The target is a TfoX N-terminal domain-containing protein from Bythopirellula.

Target sequence: MFGGVCFMANGNMCVGAWKGSLVVRLARKKHDETQSETHVRPMDITGKVMRGWALVESAGIKSGSVLKSWVHRAAKFAELLPAK

Starting nanobody, numbered sequentially along the chain: EVQLQESGGGLVQAGGSLRLSCAASGRTFSTLVMGWFRQAPGKEREFVAEIFSLLDNSYYADSVKGRFTISRDNAKNTVYLQMNSLKPEDTAVYYCAALGIRTLKYSYWGQGTQVTVSS

Modelled complex:
């Protein structure tokens, strides 16, 4: 775990928290596009960038609607993954 | 599927305080975003507060800011609404709700608990 609460969908990690940032799992092929969004940073706490994953900084989730949108995107992506 | 059970409602004098609890059971994924709503007689149900389980993010209707505090005990899967400086206009049935993340609509609802504030 990332040192915080983590929510799973069908056995796959979907969303989490890391030091005030939201951790989301999205499509690998859209990694560069996602990283260009405001307040988004690479998920690299393991020592290397995890493609498809993103950290959304606290400044980018001060709005409840924006936070819900990120969670929705992660949940929709997780539905496409094989159950574990 | 998630089941929600409110408790803690009652009669209280204006200026007083009351704490509502909402115990959730079922899928923890369905409890990621939870909130409180209220409905006074003859009025539409209105948003009061919501909280995210992953972060210290909570949001309030303007009418309750500074008086109400939403909090969560993740270990107990329970959400609280601390209501201070209560006014007669806070009188309503208070509902606990959980957001359907796929639909972005509050899809799971408790049965409600009555809060009555006397002047």
């Amino acid at each position: 775990m990332f040192g915080g609460v983590c929510f799973m969908a069908n056995g796959n990690m979907c969303v989490g928290a890391w030091k005030g940032s939201l951790v989301v799992r999205l499509a690998r092929k859209k990694h560069d596009e996602t990283q260009s969004e405001t307040h988004v940073r690479p998920m690299d706490i393991t020592g290397k960038v995890m493609r498809g994953w993103a950290l959304v900084e606290s400044a980018g989730i001060k709005s409840g609607s924006v936070l819900k949108s990120w969670v929705h995107r992660a949940a929709k992506f997780a539905e496409l993954l094989p159950a574990k | 599927e998630v089941q929600l059970q409110e408790s803690g409602g009652g009669l209280v004098q204006a200026g007083g305080s009351l704490r509502l609890s909402c115990a959730a059971s079922g899928r923890t994924f369905s409890t990621l975003v939870m909130g409180w709503f209220r409905q006074a007689p003859g009025k539409e149900r209105e948003f009061v507060a919501e909280i995210f389980s992953l972060l210290d993010n909570s949001y309030y209707a303007d009418s309750v800011k500074g008086r109400f505090t939403i909090s969560r005990d993740n270990a107990k899967n329970t959400v609280y609404l601390q209501m201070n400086s209560l006014k007669p206009e806070d009188t309503a049935v208070y509902y606990c709700a959980a957001l359907g993340i796929r639909t972005l609509k509050y899809s799971y609802w408790g049965q409600g608990t009555q809060v009555t504030v006397s002047s």

None of these binders has been made or tested, and all structures and binding effects are computed.

## Round 1: T28S, S53F, R102T

The binder's Thr28 (CDR1) grazes target Phe7, Ser53 (CDR2) rests against it, and Arg102 (CDR3) forms a salt bridge with target Glu79. The variant's affinity is estimated to be close to that of the starting design, which remains the baseline. Ser28 stays peripheral, Phe53 adds target Val5, and Thr102 gives up the salt bridge, so the bridge is either dispensable or compensated for.

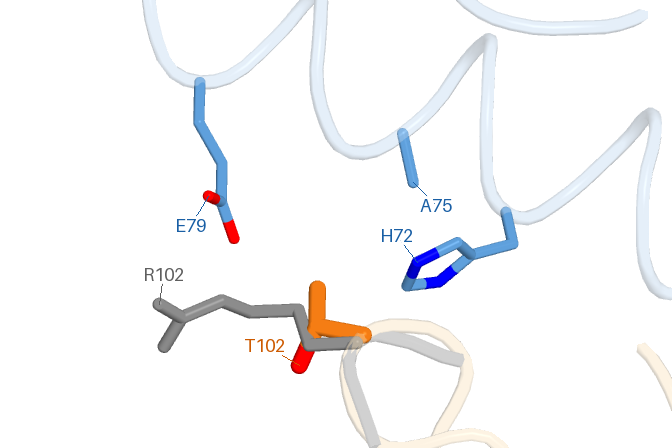
R102T near target His72, Ala75 and Glu79, with the old side chain gray, the new one orange and target residues blue. Only one of the repeated predictions is pictured each time, with dashes for its possible hydrogen bonds; the text counts only contacts that most of the models share.

## Round 2: L104M

Leu104 in CDR3 lies against Lys68 and His72 of the target helix. Here, predicted binding is about the same, and the baseline stays. Methionine, similarly hydrophobic, covers the same residues, while binder Ile101 loses a backbone hydrogen bond to target His72.

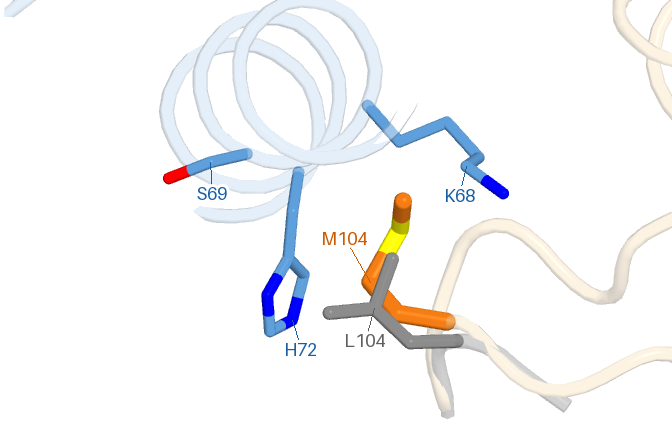
L104M beside target Lys68, Ser69 and His72.

## Round 3: N57R

Asn57 in CDR2 hydrogen-bonds to the backbone of target Ile61 and touches Leu67. The N57R variant is predicted to bind about as well and is not kept. Arginine preserves that bond and adds one to target Ser58, perhaps gaining little because water competes for such bonds.

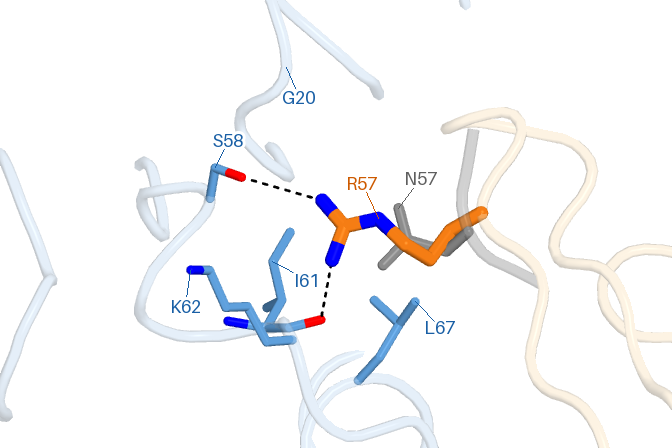
N57R with target Ser58, Ile61 and Leu67.

## Round 4: F29S, L32V, S53L

The binder's Phe29, Leu32 (both CDR1) and Ser53 all contact target Phe7, and Leu32 also reaches Val71. Modeled together, these substitutions appear to enhance binding, and all three enter the baseline.

The pose shifts. Ser29 makes only glancing contact, Val32 keeps Phe7, and Leu53 meets target Phe2, as do binder Ala24 and Met34. Thr28 hydrogen-bonds to the backbone of target Met1. Enclosing an aromatic ring probably outweighs the loss of the Glu79 salt bridge and the hydrogen bonds from binder Asn57 and Ile101, though this round cannot apportion credit.

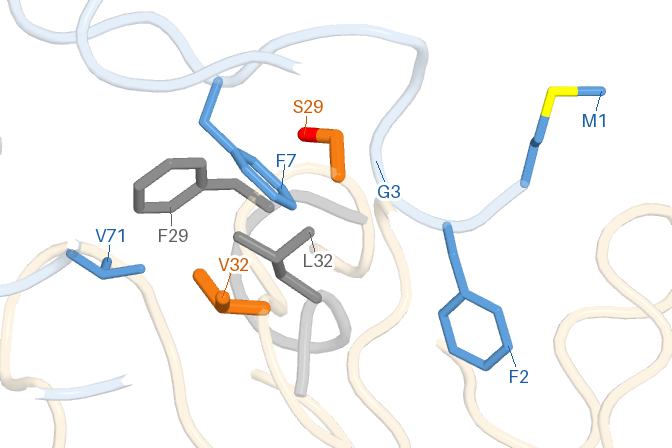
F29S and L32V, with the old binder laid onto the new pose, near target Met1, Phe2, Phe7 and Val71.

## Round 5: Y59L

Tyr59 in CDR2 hydrogen-bonds to the backbone of target Ile61 and lies along Lys62, Ser63, Gly64 and Leu67. For Y59L, predicted binding is lower, so tyrosine stays. Leucine makes no stable contact, presumably lacking both the ring's reach and its hydroxyl. Binder Asn57 regains its bond to Ile61, but that does not make up the loss.

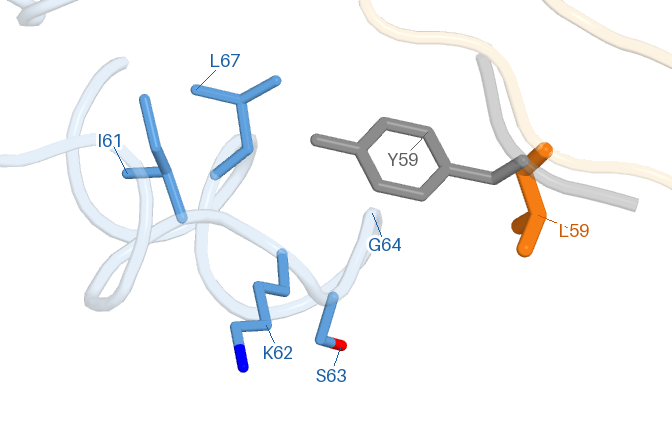
Y59L against the target stretch from Ile61 to Leu67.

## Round 6: T31I, L99M

Thr31 in CDR1 only brushes target Phe7, and Leu99 in CDR3 leans on target Lys68. With both substitutions in, affinity is expected to be essentially unchanged, and neither is kept. Ile31 remains marginal and Met99 still meets Lys68, so there seems to be little new surface buried.

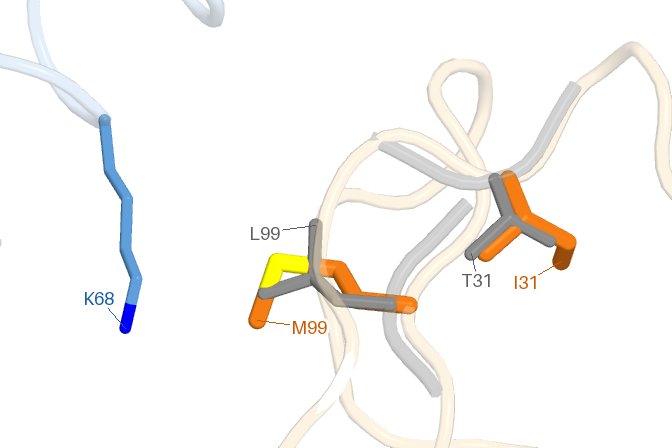
L99M and T31I, with target Lys68.

## Round 7: S29N, L54F, L104S

Binder Ser29 skims the target's N-terminal loop and Phe7. Leu54 in CDR2 covers target Val5, Cys6, Phe7, Val15 and Gly16, while Leu104 touches Val71 and His72. Estimated affinity is close to that of the baseline, which stands. Asn29 stays peripheral, Phe54 trades Val5 and Cys6 for Leu22 and Val71, and Ser104 retains only His72. Position 54 seems to accept another large hydrophobe, though gains and losses may cancel.

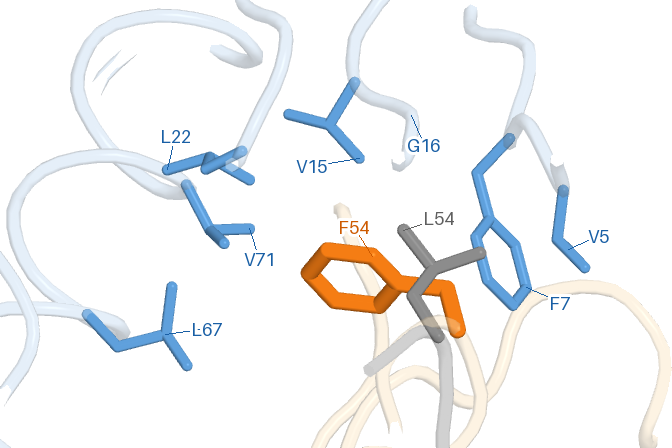
L54F among target Val5, Phe7, Val15, Gly16, Leu22 and Val71.

## Round 8: L53S

Binder Leu53 sits against target Phe2, and this substitution restores the original serine. The model has the variant binding worse, so leucine stays. Ser53 returns to target Phe7, binder Ala24 and Met34 lose Phe2, and Thr28 loses its bond to Met1. This isolates one part of round 4 and suggests that Leu53 holds the target's N-terminus in place.

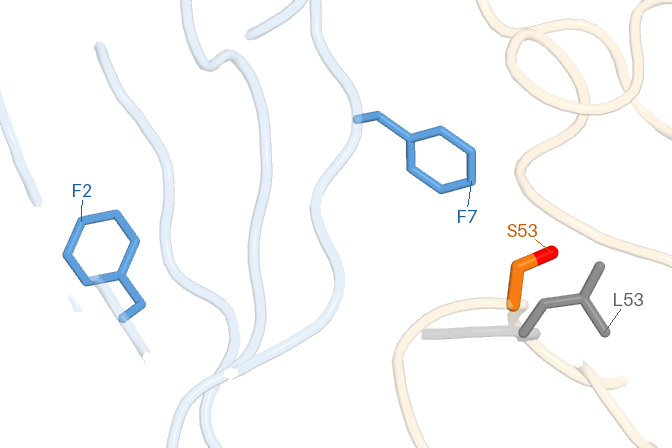
L53S with target Phe2 and Phe7.

## Round 9: F52E, L55Q, Y59M

In CDR2, Phe52 contacts target Leu67 and Val71, Leu55 covers target Ala17 and Gly20 through Leu22, and Tyr59 lies along the Ile61 stretch. The variant is predicted to bind far worse and is dropped. No reliable pose emerges, so new contacts cannot be read. Placing charged and polar groups on a nonpolar surface while removing the tyrosine is a plausible cause, but the effects cannot be separated.

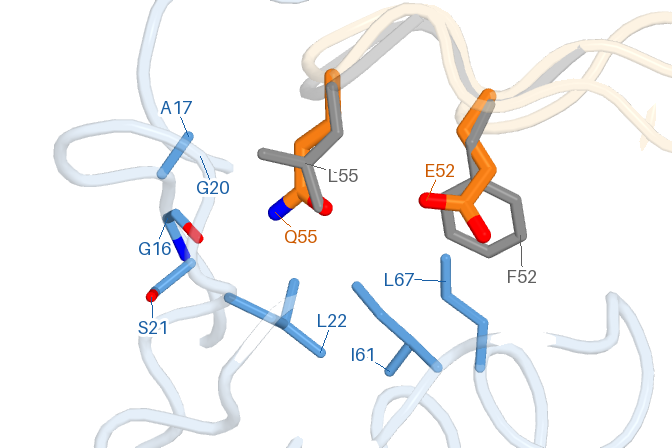
L55Q and F52E, laid onto the earlier design's pose, near target Ala17, Leu22 and Leu67.

## Round 10: M34I, L104M

Met34 in CDR1 touches target Phe2, and Leu104 rests on target Val71 and His72. In the model this pair appears to improve binding, and both join the baseline. Ile34 keeps Phe2, while Met104 extends to target Lys68 as well. A more rigid side chain beside Phe2 or wider coverage of the helix could be responsible. L104M alone was neutral in round 2, but that was before the pose shifted, so the credit is unresolved.

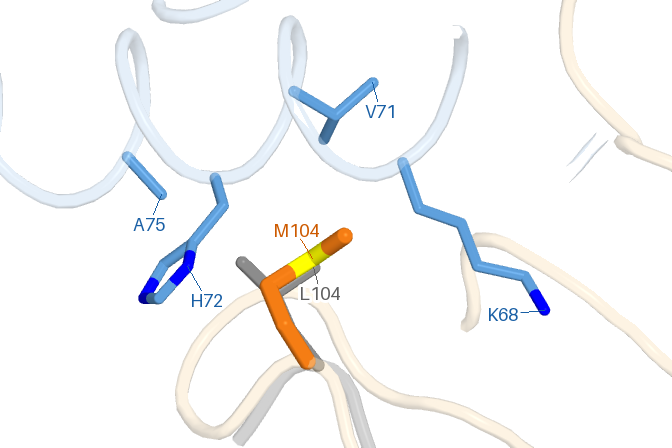
L104M along target Lys68, Val71, His72 and Ala75.

## Round 11: V32L

Binder Val32 contacts target Phe7. For this return to leucine, predicted binding holds steady, and valine stays. Leu32 adds target Val15 and Val71, but binder Leu54 loses target Ala17 and Ile101 loses target Cys14. The extra bulk seems merely to redistribute the packing.

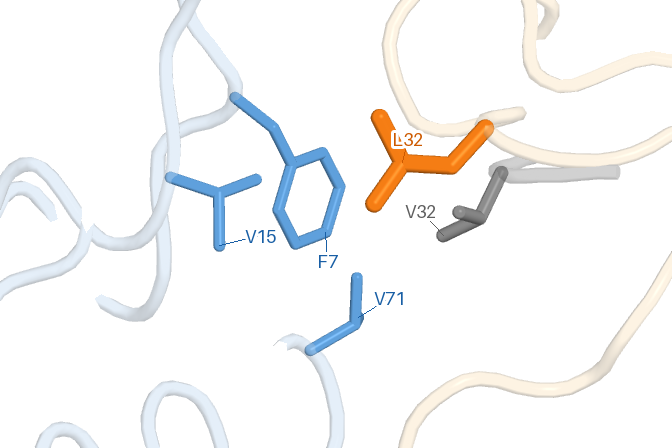
V32L with target Phe7, Val15 and Val71.

## Round 12: F52L, Y106H

Binder Phe52 now spans target Leu22, Leu67 and Val71, whereas Tyr106 in CDR3 hardly reaches target Lys68. Once these substitutions are in, affinity is expected to be much lower, and both are discarded. Leu52 holds only Leu67, and His106 is as marginal as the tyrosine. Losing the ring that bridges strand and helix is the likelier cause, although an effect of His106 on its own loop cannot be excluded.

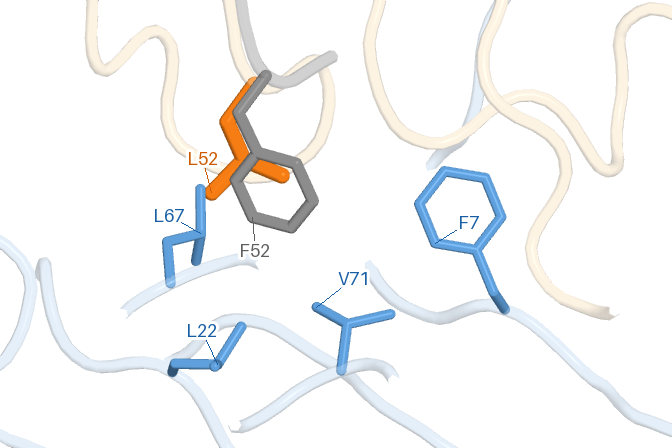
F52L among target Phe7, Leu22, Leu67 and Val71.

## Round 13: I101K, M104E

In CDR3, Ile101 nestles against target Phe7, Cys14 and Val71, and Met104 against Lys68, Val71 and His72. The variant's estimated affinity is below the baseline's, so it is set aside. Lys101 moves to target Met8 and Ala9, while Glu104 touches Ser69 and His72 without pairing with Lys68. Both leave Val71, which suggests that charges suit this hydrophobic patch poorly, though either could dominate.

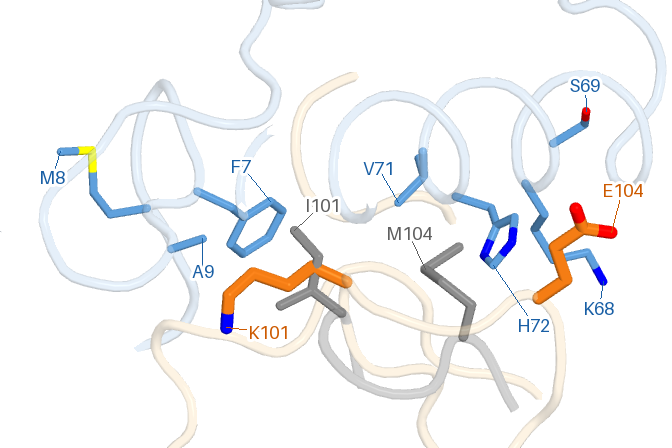
I101K and M104E around target Phe7, Met8, Ala9, Ser69, Val71 and His72.

## Round 14: L54T

Binder Leu54 covers target Val5 through Phe7 and Val15 through Ala17. This one is predicted to bind worse, and leucine stays. Threonine keeps only Phe7, Gly16 and Ala17, and binder Ile34 loses target Phe2, although the Arg102 salt bridge to target Glu79 returns. With phenylalanine tolerated in round 7, the site seems to need nonpolar bulk.

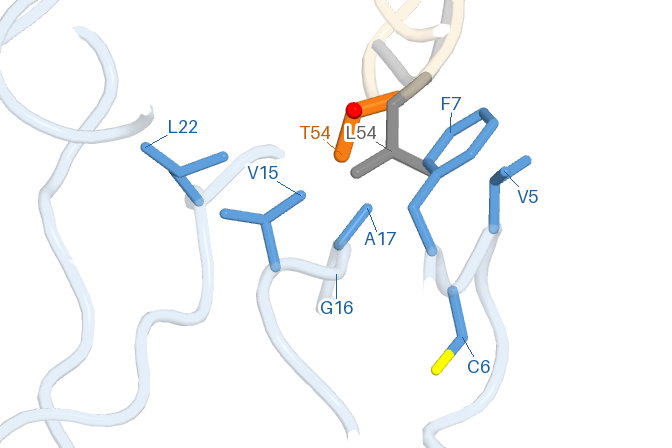
L54T over target Val5, Cys6, Phe7, Val15, Gly16 and Ala17.

## Round 15: S29F

Binder Ser29 lightly touches target Met1 and Phe7. The S29F variant is computed to bind about as well, so serine remains. The restored ring only grazes Phe7. Together with round 11, this points to Leu53 as the substitution from round 4 that matters most.

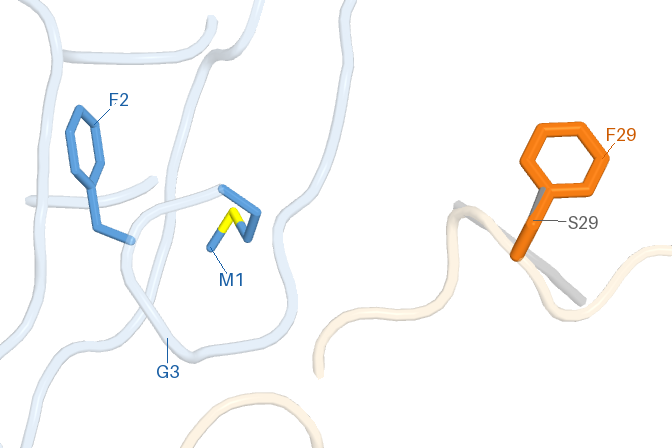
S29F near target Met1, Phe2 and Gly3.

## Round 16: V33F

Val33 in CDR1 makes only faint contact with target Lys68. When V33F is modeled, it appears to strengthen binding, and it enters the baseline. Phe33 packs against target Leu67 and Lys68, while binder Asn57 loses Leu67. The ring probably fills space that valine cannot reach, meeting the leucine and the aliphatic part of the lysine.

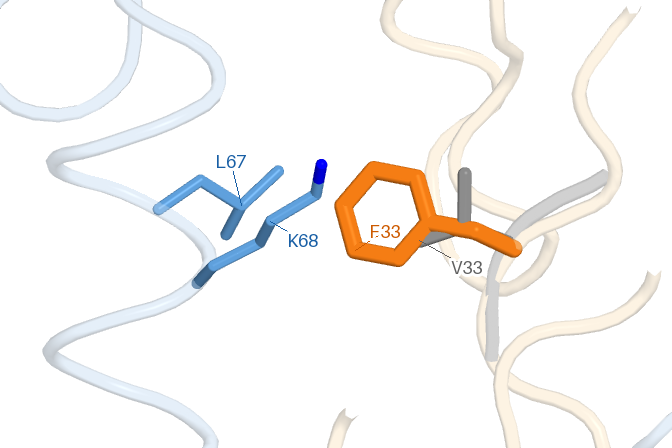
V33F beside target Leu67 and Lys68.

## Round 17: T31Y, L53G, L55F

Binder Thr31 brushes target Phe7, Leu53 contacts Phe2, and Leu55 covers Ala17, Gly20 and Leu22. For this combination, predicted binding is lower, and the baseline holds. Tyr31 stays peripheral and Phe55 adds target Ser21 and Ile61, but Gly53 abandons Phe2. Binder Thr28 and Asn74 lose their hydrogen bonds to the target's N-terminal backbone. The resemblance to round 8 implicates L53G, without clearing the other two.

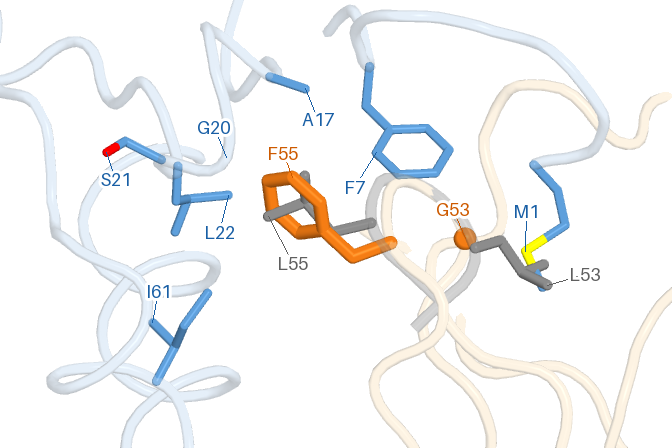
L55F and L53G with target Met1, Phe7, Ala17, Leu22 and Ile61.

## What the target wants

The best design is the round 16 baseline, carrying F29S, L32V, V33F, M34I, S53L and L104M. It is predicted to bind far better than the start, with a confidently modeled interface.

Final sequence: EVQLQESGGGLVQAGGSLRLSCAASGRTSSTVFIGWFRQAPGKEREFVAEIFLLLDNSYYADSVKGRFTISRDNAKNTVYLQMNSLKPEDTAVYYCAALGIRTMKYSYWGQGTQVTVSS

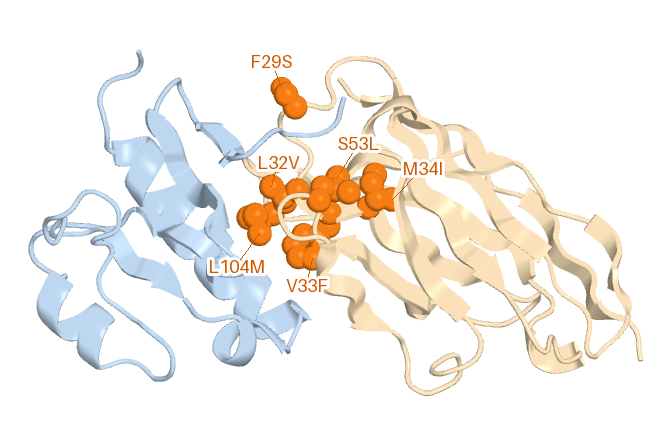
The final complex, with the target pale blue, the binder pale orange and side chains that differ from the start as orange spheres.

The predictions favor a largely hydrophobic interface. Target Phe2 is best enclosed by binder Leu53, with Ile34 and framework Ala24 and Val79, while Thr28, Asn74 and Asn77 hydrogen-bond to the target's N-terminal backbone. The target's strands around Phe7, Val15 and Leu22 favor nonpolar side chains at binder positions 32, 54, 55 and 101, with real bulk at 54.

Along the target helix bearing Leu67, Lys68 and Val71, the models favor aromatic rings at binder positions 33 and 52, with methionine fitting at 104. Binder Tyr59 supplies both a ring and a hydrogen bond to target Ile61, and Glu50 pairs with target Lys68, though it was never varied.

Binder positions 29 and 31 appear permissive, and the salt bridge to target Glu79 seems expendable. The predictions argue against shrinking 53 or 54 and against replacing Tyr59. On the less direct evidence of combined substitutions, they also disfavor losing the ring at 52 or placing charges at 52, 101 and 104.